Nanobody substitutions against a GIY-YIG domain protein

Target, a GIY-YIG domain-containing protein from Candidatus Pacearchaeota: MAWGRKKSGSVYFLRSTRANGAKQTYTGSTTRSVSTRLGEHKKSIGTKKSWVGRGTGVRLIGSFPSKNPRKAEATIKMRRRERFGY

Starting nanobody: QVQLQESGGGLVQAGGSLRLSCAASGRDFSYANIGWFRQAPGKEREFVAAISSSGGSTKYVDSVKGRFTISRDNSKNTVYLEMNSLKPEDTAVYYCGATYFEDLDDVVEENIFYWGQGTQVTVSS

Predicted structure:
Amino acid sequence: MAWGRKKSGSVYFLRSTRANGAKQTYTGSTTRSVSTRLGEHKKSIGTKKSWVGRGTGVRLIGSFPSKNPRKAEATIKMRRRERFGY
Amino acid sequence: QVQLQESGGGLVQAGGSLRLSCAASGRDFSYANIGWFRQAPGKEREFVAAISSSGGSTKYVDSVKGRFTISRDNSKNTVYLEMNSLKPEDTAVYYCGATYFEDLDDVVEENIFYWGQGTQVTVSS
């Protein structure tokens, strides 16, 4: 076991429909089940409380398990930013 | 974190065969869909073939159907592209790419999270 805090979970990817109709990818992580977290995102649709909630729809397009989901999420976000310049 | 390295490229005469390998390091490989792409000089990188993370599903561009076979061995963290009946039009740098999006229709350049460095395939007439 590595030193420090360990929380297994998943990195997941959503396709969000934005208010203007555009499709965009959301990357997230969770230490709970992906289905539980997806349900929370879906319930947020139409609210102003989150980026996903400011959209009009969302669906899961992929996930993978990780022993350190926050680090894995950050790595994925950095790789996408480096590749696409965001 | 995943690093991909292609190998197996080279010079071959038309009608010949090559087998490309895409070797991965990292703990996430078995959850990734893998695609092969190719880029000829002066052209955009184009999709060639994809394989699902389990190896249970494959997809090919029409021009290589019946000639190319994609496969994977997750115990070796490796994906293969067996290329037969090669034509001069197959000349390109071949890249493997990984995505965690589950649909093989999403194995497209903009959805690739990790790319290899490429291996040159040259098919002489």
């Amino acid at each position: 076991m590595a030193w420090g805090r360990k929380k297994s979970g998943s990195v997941y990817f959503l396709r969000s429909t934005r208010a203007n109709g555009a499709k965009q990818t959301y990357t997230g992580s969770t230490t709970r089940s992906v289905s539980t977290r997806l349900g929370e995102h879906k319930k947020s649709i139409g609210t102003k409380k989150s980026w996903v909630g400011r959209g009009t729809g969302v669906r899961l397009i992929g996930s993978f398990p990780s022993k350190n989901p926050r680090k894995a999420e950050a790595t994925i976000k950095m790789r996408r930013r480096e590749r696409f310049g965001y | 974190q995943v690093q991909l390295q292609e190998s197996g490229g080279g010079l071959v005469q038309a009608g010949g065969s090559l087998r490309l390998s895409c070797a991965a390091s990292g703990r996430d490989f078995s959850y990734a869909n893998i695609g092969w792409f190719r880029q000829a000089p002066g052209k955009e990188r184009e999709f060639v073939a994809a394989i699902s993370s389990s190896g249970g599903s494959t997809k090919y561009v029409d021009s290589v159907k019946g000639r190319f076979t994609i496969s994977r061995d997750n115990s070796k963290n490796t994906v293969y592209l067996e290329m037969n009946s090669l034509k001069p039009e197959d000349t390109a740098v071949y890249y493997c790419g990984a995505t965690y999006f589950e649909d093989l229709d999403d194995v497209v350049e903009e959805n690739i999270f990790y790319w290899g460095q490429g291996t040159q395939v040259t098919v002489s007439s």

The target site combines strand residues F13, R15, T25, R59 and I61 through P65, loop residue K67, and helical residues I76, R79, R80, R83 and F84. It offers hydrophobic surface alongside many positive charges, and the nanobody meets it mainly through CDR3.

All structures and binding outcomes here are computed, not measured. Numbering runs sequentially along each chain and follows no antibody scheme. Each step alters the parent, the best nanobody so far.

Step 1. What does Y31L do in CDR1, where the tyrosine rests against target F64 and P65? Prediction: the variant is less likely to bind, by the model, and is not kept. It has no reliable docking position. Leucine is hydrophobic, but probably cannot replace a flat ring against phenylalanine and proline.

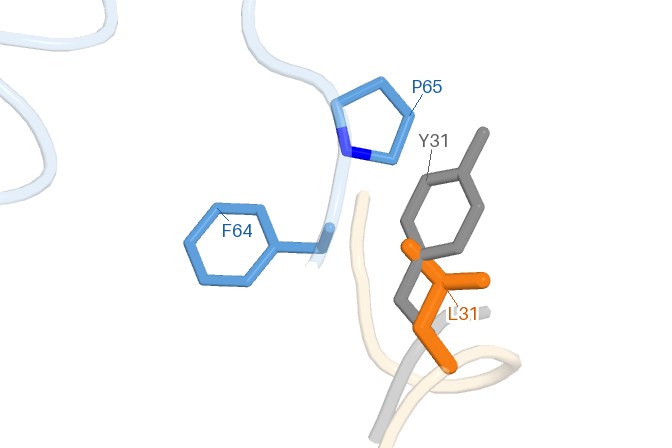
Y31L beside target F64 and P65, with the old side chain gray, the new one orange and target residues blue. Dashes in these pictures mark polar contacts in a single prediction; the discussion ignores those that don't recur across predictions.

Step 2. Does N33S matter, given that this CDR1 asparagine makes no consistent target contact? Prediction: the variant binds much more tightly and becomes the parent. Serine makes no consistent contact either, so direct contacts do not explain the gain. A smaller side chain may help the binding loops settle.

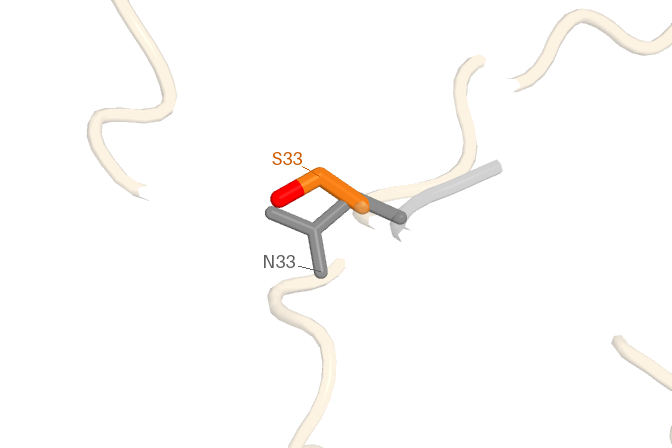
N33S, with no target residue near enough to draw.

Step 3. What follows from pairing F101Q and Y114D in CDR3? F101 lies against target F13 and I61, and Y114 against target R79. Prediction: binding is far less likely, and the parent stays. The model finds no dependable arrangement. Losing two aromatic rings plausibly removes too much packing, though neither substitution can be blamed alone.

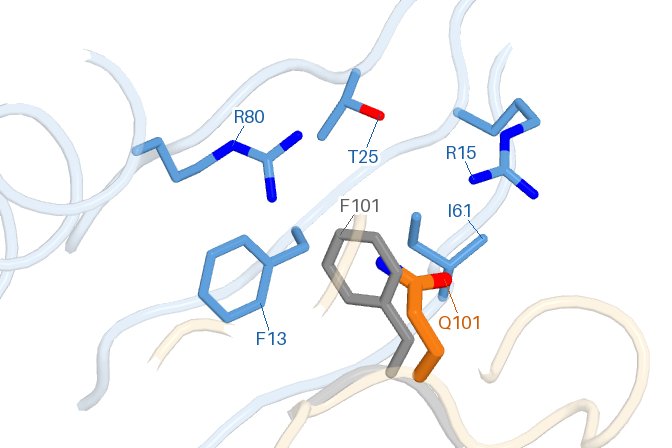
F101Q overlaid on the parent's pose, with target F13, R15, T25, I61 and R80.

Step 4. How does Y100K fare, where the CDR3 tyrosine touches target F13, F64 and I76? Prediction: the chance of binding falls sharply, so the lysine is dropped. Its placement is uncertain. A flexible, charged chain probably suits this hydrophobic patch poorly, especially on an already positive target.

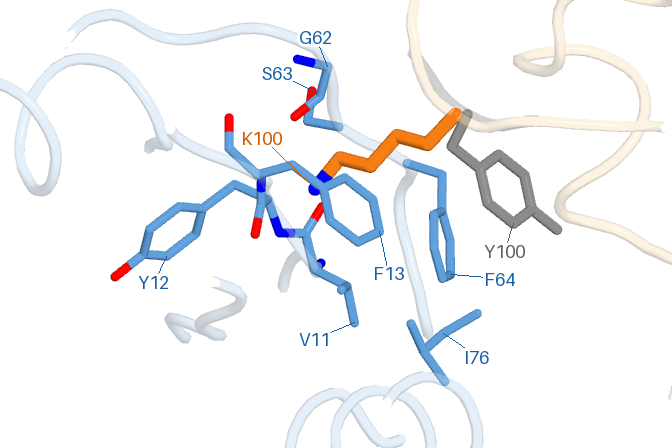
Y100K overlaid on the parent's pose, with target V11, Y12, F13, G62, S63, F64 and I76.

Step 5. What happens with D106E, which lengthens the CDR3 acid that forms a salt bridge with target R15? Prediction: binding is much weaker, and D106 stays. Glutamate bridges both target R15 and R59, while binder E109 loses its bridge to target R83. The extra reach may shift the loop, but these contacts do not clearly explain so large a loss.

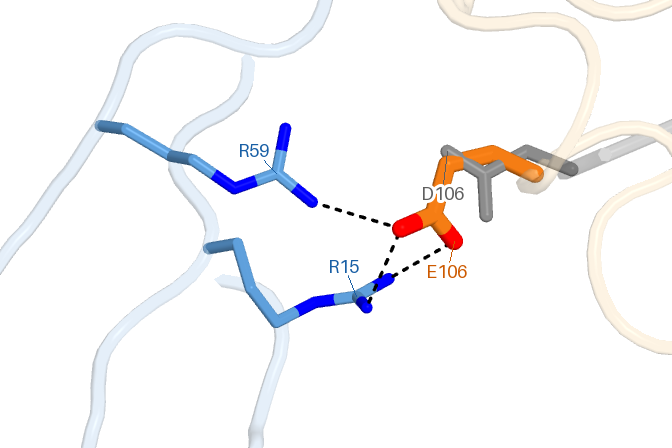
D106E with target R15 and R59.

Step 6. What is the effect of Y114Q, replacing the ring that lies against target R79? Prediction: the variant binds far more weakly and is set aside. Glutamine hydrogen-bonds to R79, and binder F101 and E110 gain contacts with target T25 and R80, respectively. However, binder Y100 leaves target I76, and the binder's E109 bridge disappears. A broad ring seems to serve this arginine better than a hydrogen bond does.

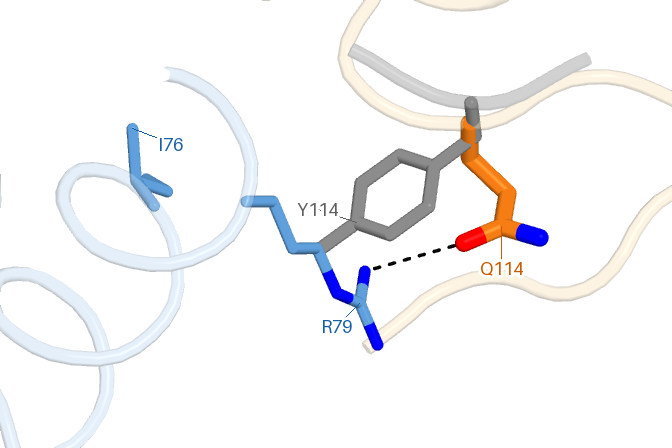
Y114Q with target I76 and R79.

Step 7. What do Y100F and F113M do together in CDR3? Y100 touches target F13, F64 and I76, while F113 touches target F13, I76 and R80 and makes a backbone hydrogen bond to target R79. Prediction: binding weakens, and the parent stands. The nanobody docks differently, with F100 on target F13, I61 and G62, and M113 on target F13, G62, S63 and F64. Both have left the helix, suggesting that the original rings help set the orientation.

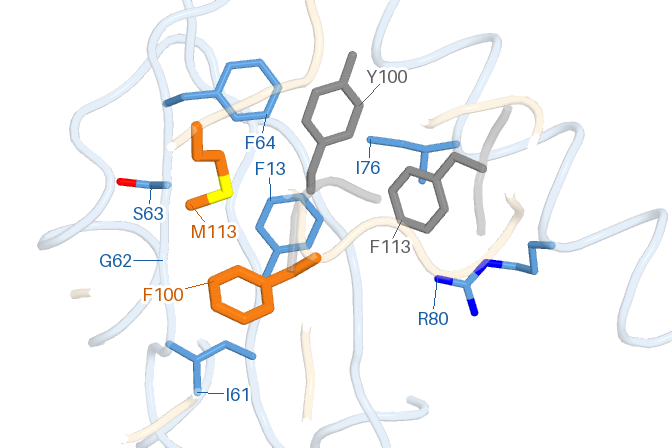
Y100F and F113M with target F13, I61, G62, S63, F64, I76 and R80.

Step 8. What about Y100A, which leaves only a methyl group where tyrosine meets target F13, F64 and I76? Prediction: this variant is much less likely to bind and is discarded. No convincing complex emerges. Alanine is presumably too small to span those three side chains.

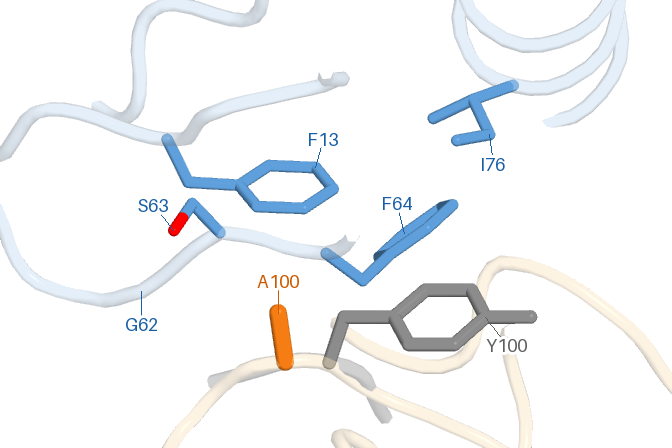
Y100A with target F13, G62, S63, F64 and I76.

Step 9. How does Y100V, a branched hydrophobic replacement, do at the same patch? Prediction: binding again becomes far less likely, and tyrosine stays. The model cannot place the nanobody with confidence. Hydrophobicity alone appears insufficient without the ring's reach and flat face.

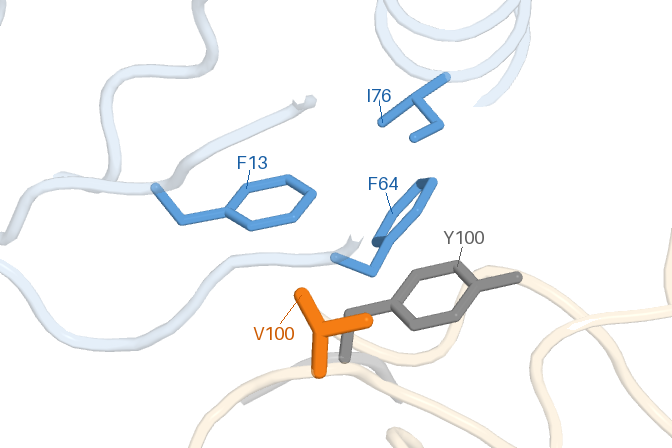
Y100V with target F13, F64 and I76.

Step 10. And Y100Q, which offers that patch a longer, neutral, polar chain? Prediction: the likelihood of binding drops steeply, leaving the parent unchanged. The docking is again unresolved. Neither length nor hydrogen-bonding ability seems to stand in for aromatic packing.

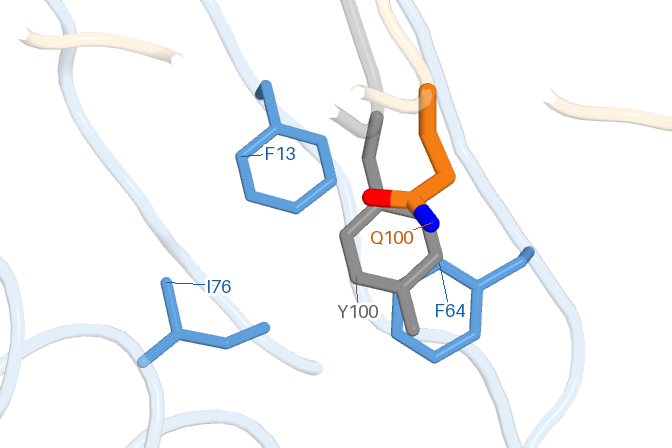
Y100Q with target F13, F64 and I76.

Step 11. What comes of F113E, placing an acid where the ring touches target F13, I76 and R80? Prediction: the variant binds more weakly and is not carried forward. Glutamate forms salt bridges with target R79, R80 and R83 and backbone hydrogen bonds with R79 and R83. It keeps I76 but loses F13, while binder Y100 loses target I76 and binder E109 loses its bridge. Exposed charge pairs, which compete with water, probably do not repay the lost packing.

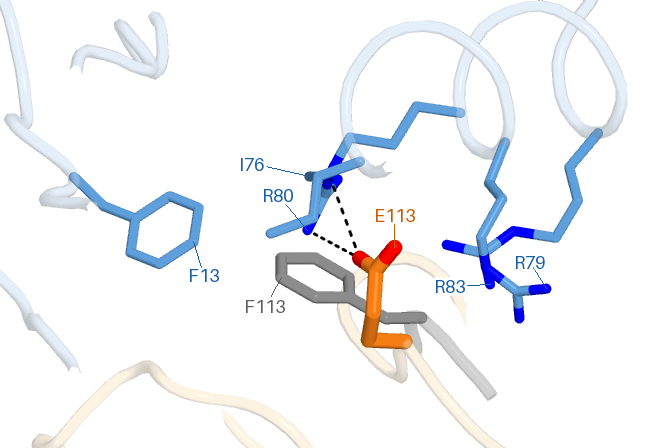
F113E with target F13, I76, R79, R80 and R83.

Step 12. What does Y100F do alone, removing just the hydroxyl from the ring on target F13, F64 and I76? Prediction: binding is weaker, so Y100 remains. Phenylalanine holds F13 and F64 but not I76, and the binder's E109 bridge is lost. The setback is smaller than with the nonaromatic replacements, suggesting that the ring does much of the work and the hydroxyl refines the fit.

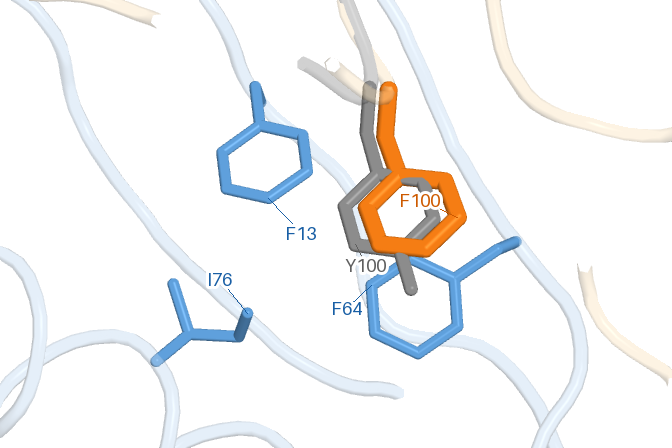
Y100F with target F13, F64 and I76.

Step 13. How do E110Y and F113W fare together in CDR3? E110 rests on target F84, and F113 on target F13, I76 and R80. Prediction: the pair binds much more weakly and is rejected. Y110 lies against target R80, F84 and Y86, hydrogen-bonding to R80 and Y86, while W113 loses R80. Binder D103 gains a bridge to target R59, but binder Y100 loses target I76 and the binder's E109 bridge goes. Added bulk or lost negative charge could be responsible; the two substitutions cannot be separated.

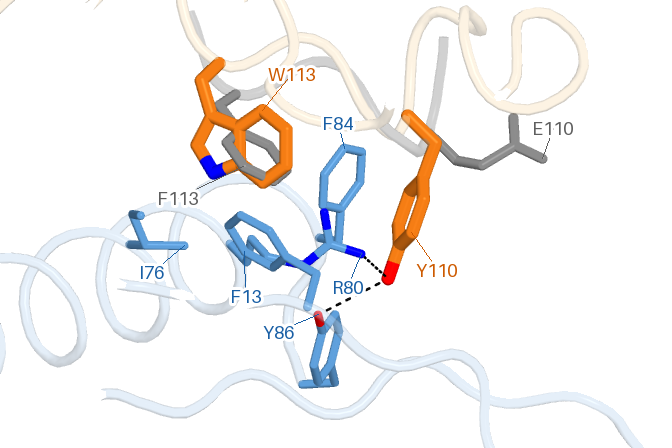
E110Y and F113W with target F13, I76, R80, F84 and Y86.

Step 14. What results from A32L with E102Q? A32, in CDR1, has no consistent target contact; E102, in CDR3, touches target G62 and makes a backbone-to-backbone hydrogen bond with target I61. Prediction: binding is tighter, and this variant becomes the parent. L32 also lacks consistent contact, and Q102 keeps the backbone bond but loses G62. Binder F101 gains target T25 and binder D103 bridges target R59, while the binder's E109 bridge is lost. The loops may sit better against the strands, but those same contact changes appear in weaker variants, and neither substitution can claim the credit alone.

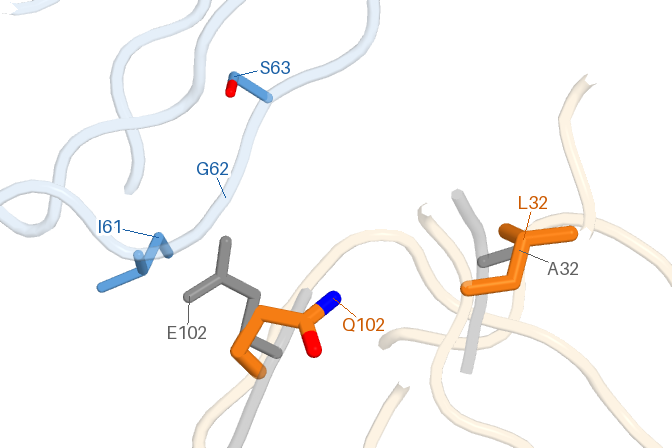
A32L and E102Q with target I61, G62 and S63.

Step 15. What does D28Y change in CDR1, where the aspartate only grazes target F64? Prediction: binding is about the same, and the parent is retained. Tyrosine settles against target P65. This contact is probably too peripheral to add much.

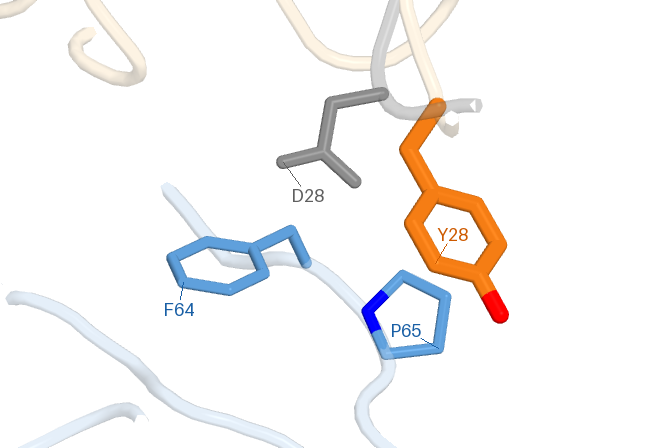
D28Y with target F64 and P65.

Step 16. Does I112L matter, at a CDR3 residue with a backbone hydrogen bond to target R83? Prediction: binding is essentially unchanged, and I112 stays. Leucine only brushes target R83 and F84, without that bond, which suggests the bond contributes little.

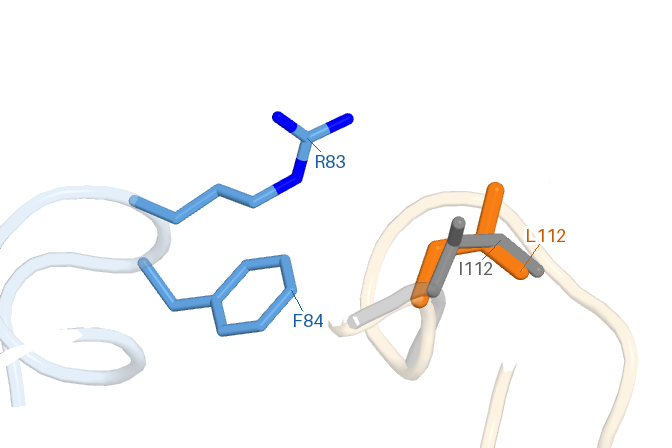
I112L with target R83 and F84.

The best design comes from step 14 and carries A32L, N33S and E102Q. It is predicted to bind much more tightly than the starting nanobody, with moderate confidence in the modelled interface.

Final nanobody: QVQLQESGGGLVQAGGSLRLSCAASGRDFSYLSIGWFRQAPGKEREFVAAISSSGGSTKYVDSVKGRFTISRDNSKNTVYLEMNSLKPEDTAVYYCGATYFQDLDDVVEENIFYWGQGTQVTVSS

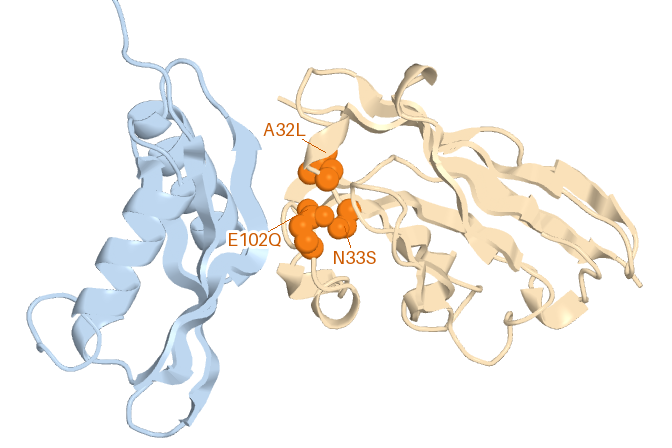
The whole final complex, with the target pale blue, the binder pale orange and side chains that differ from the start as orange spheres.

What does this target want from a binder? The predictions favor aromatic side chains across its hydrophobic surface: binder Y100 on target F13 and F64, F113 on target F13, I76 and R80, Y114 on target R79, and Y31 on target F64 and P65. Binder F101 adds packing on target F13, T25 and I61, although it is never varied alone.

Around these rings, the favored design has a backbone hydrogen bond from binder position 102 to target I61, and short acids, D103 and D106, facing target R59 and R15. The predictions also favor serine at binder position 33, despite its lack of steady contact, and L32 with Q102 as a pair. Binder positions 28 and 112 tolerate the one substitution tried at each.

The predictions argue against replacing the rings with small, aliphatic, polar or charged side chains, removing the Y100 hydroxyl, lengthening D106, or enlarging binder positions 110 and 113 together. Even on this arginine-rich target, extra salt bridges do not by themselves improve predicted binding.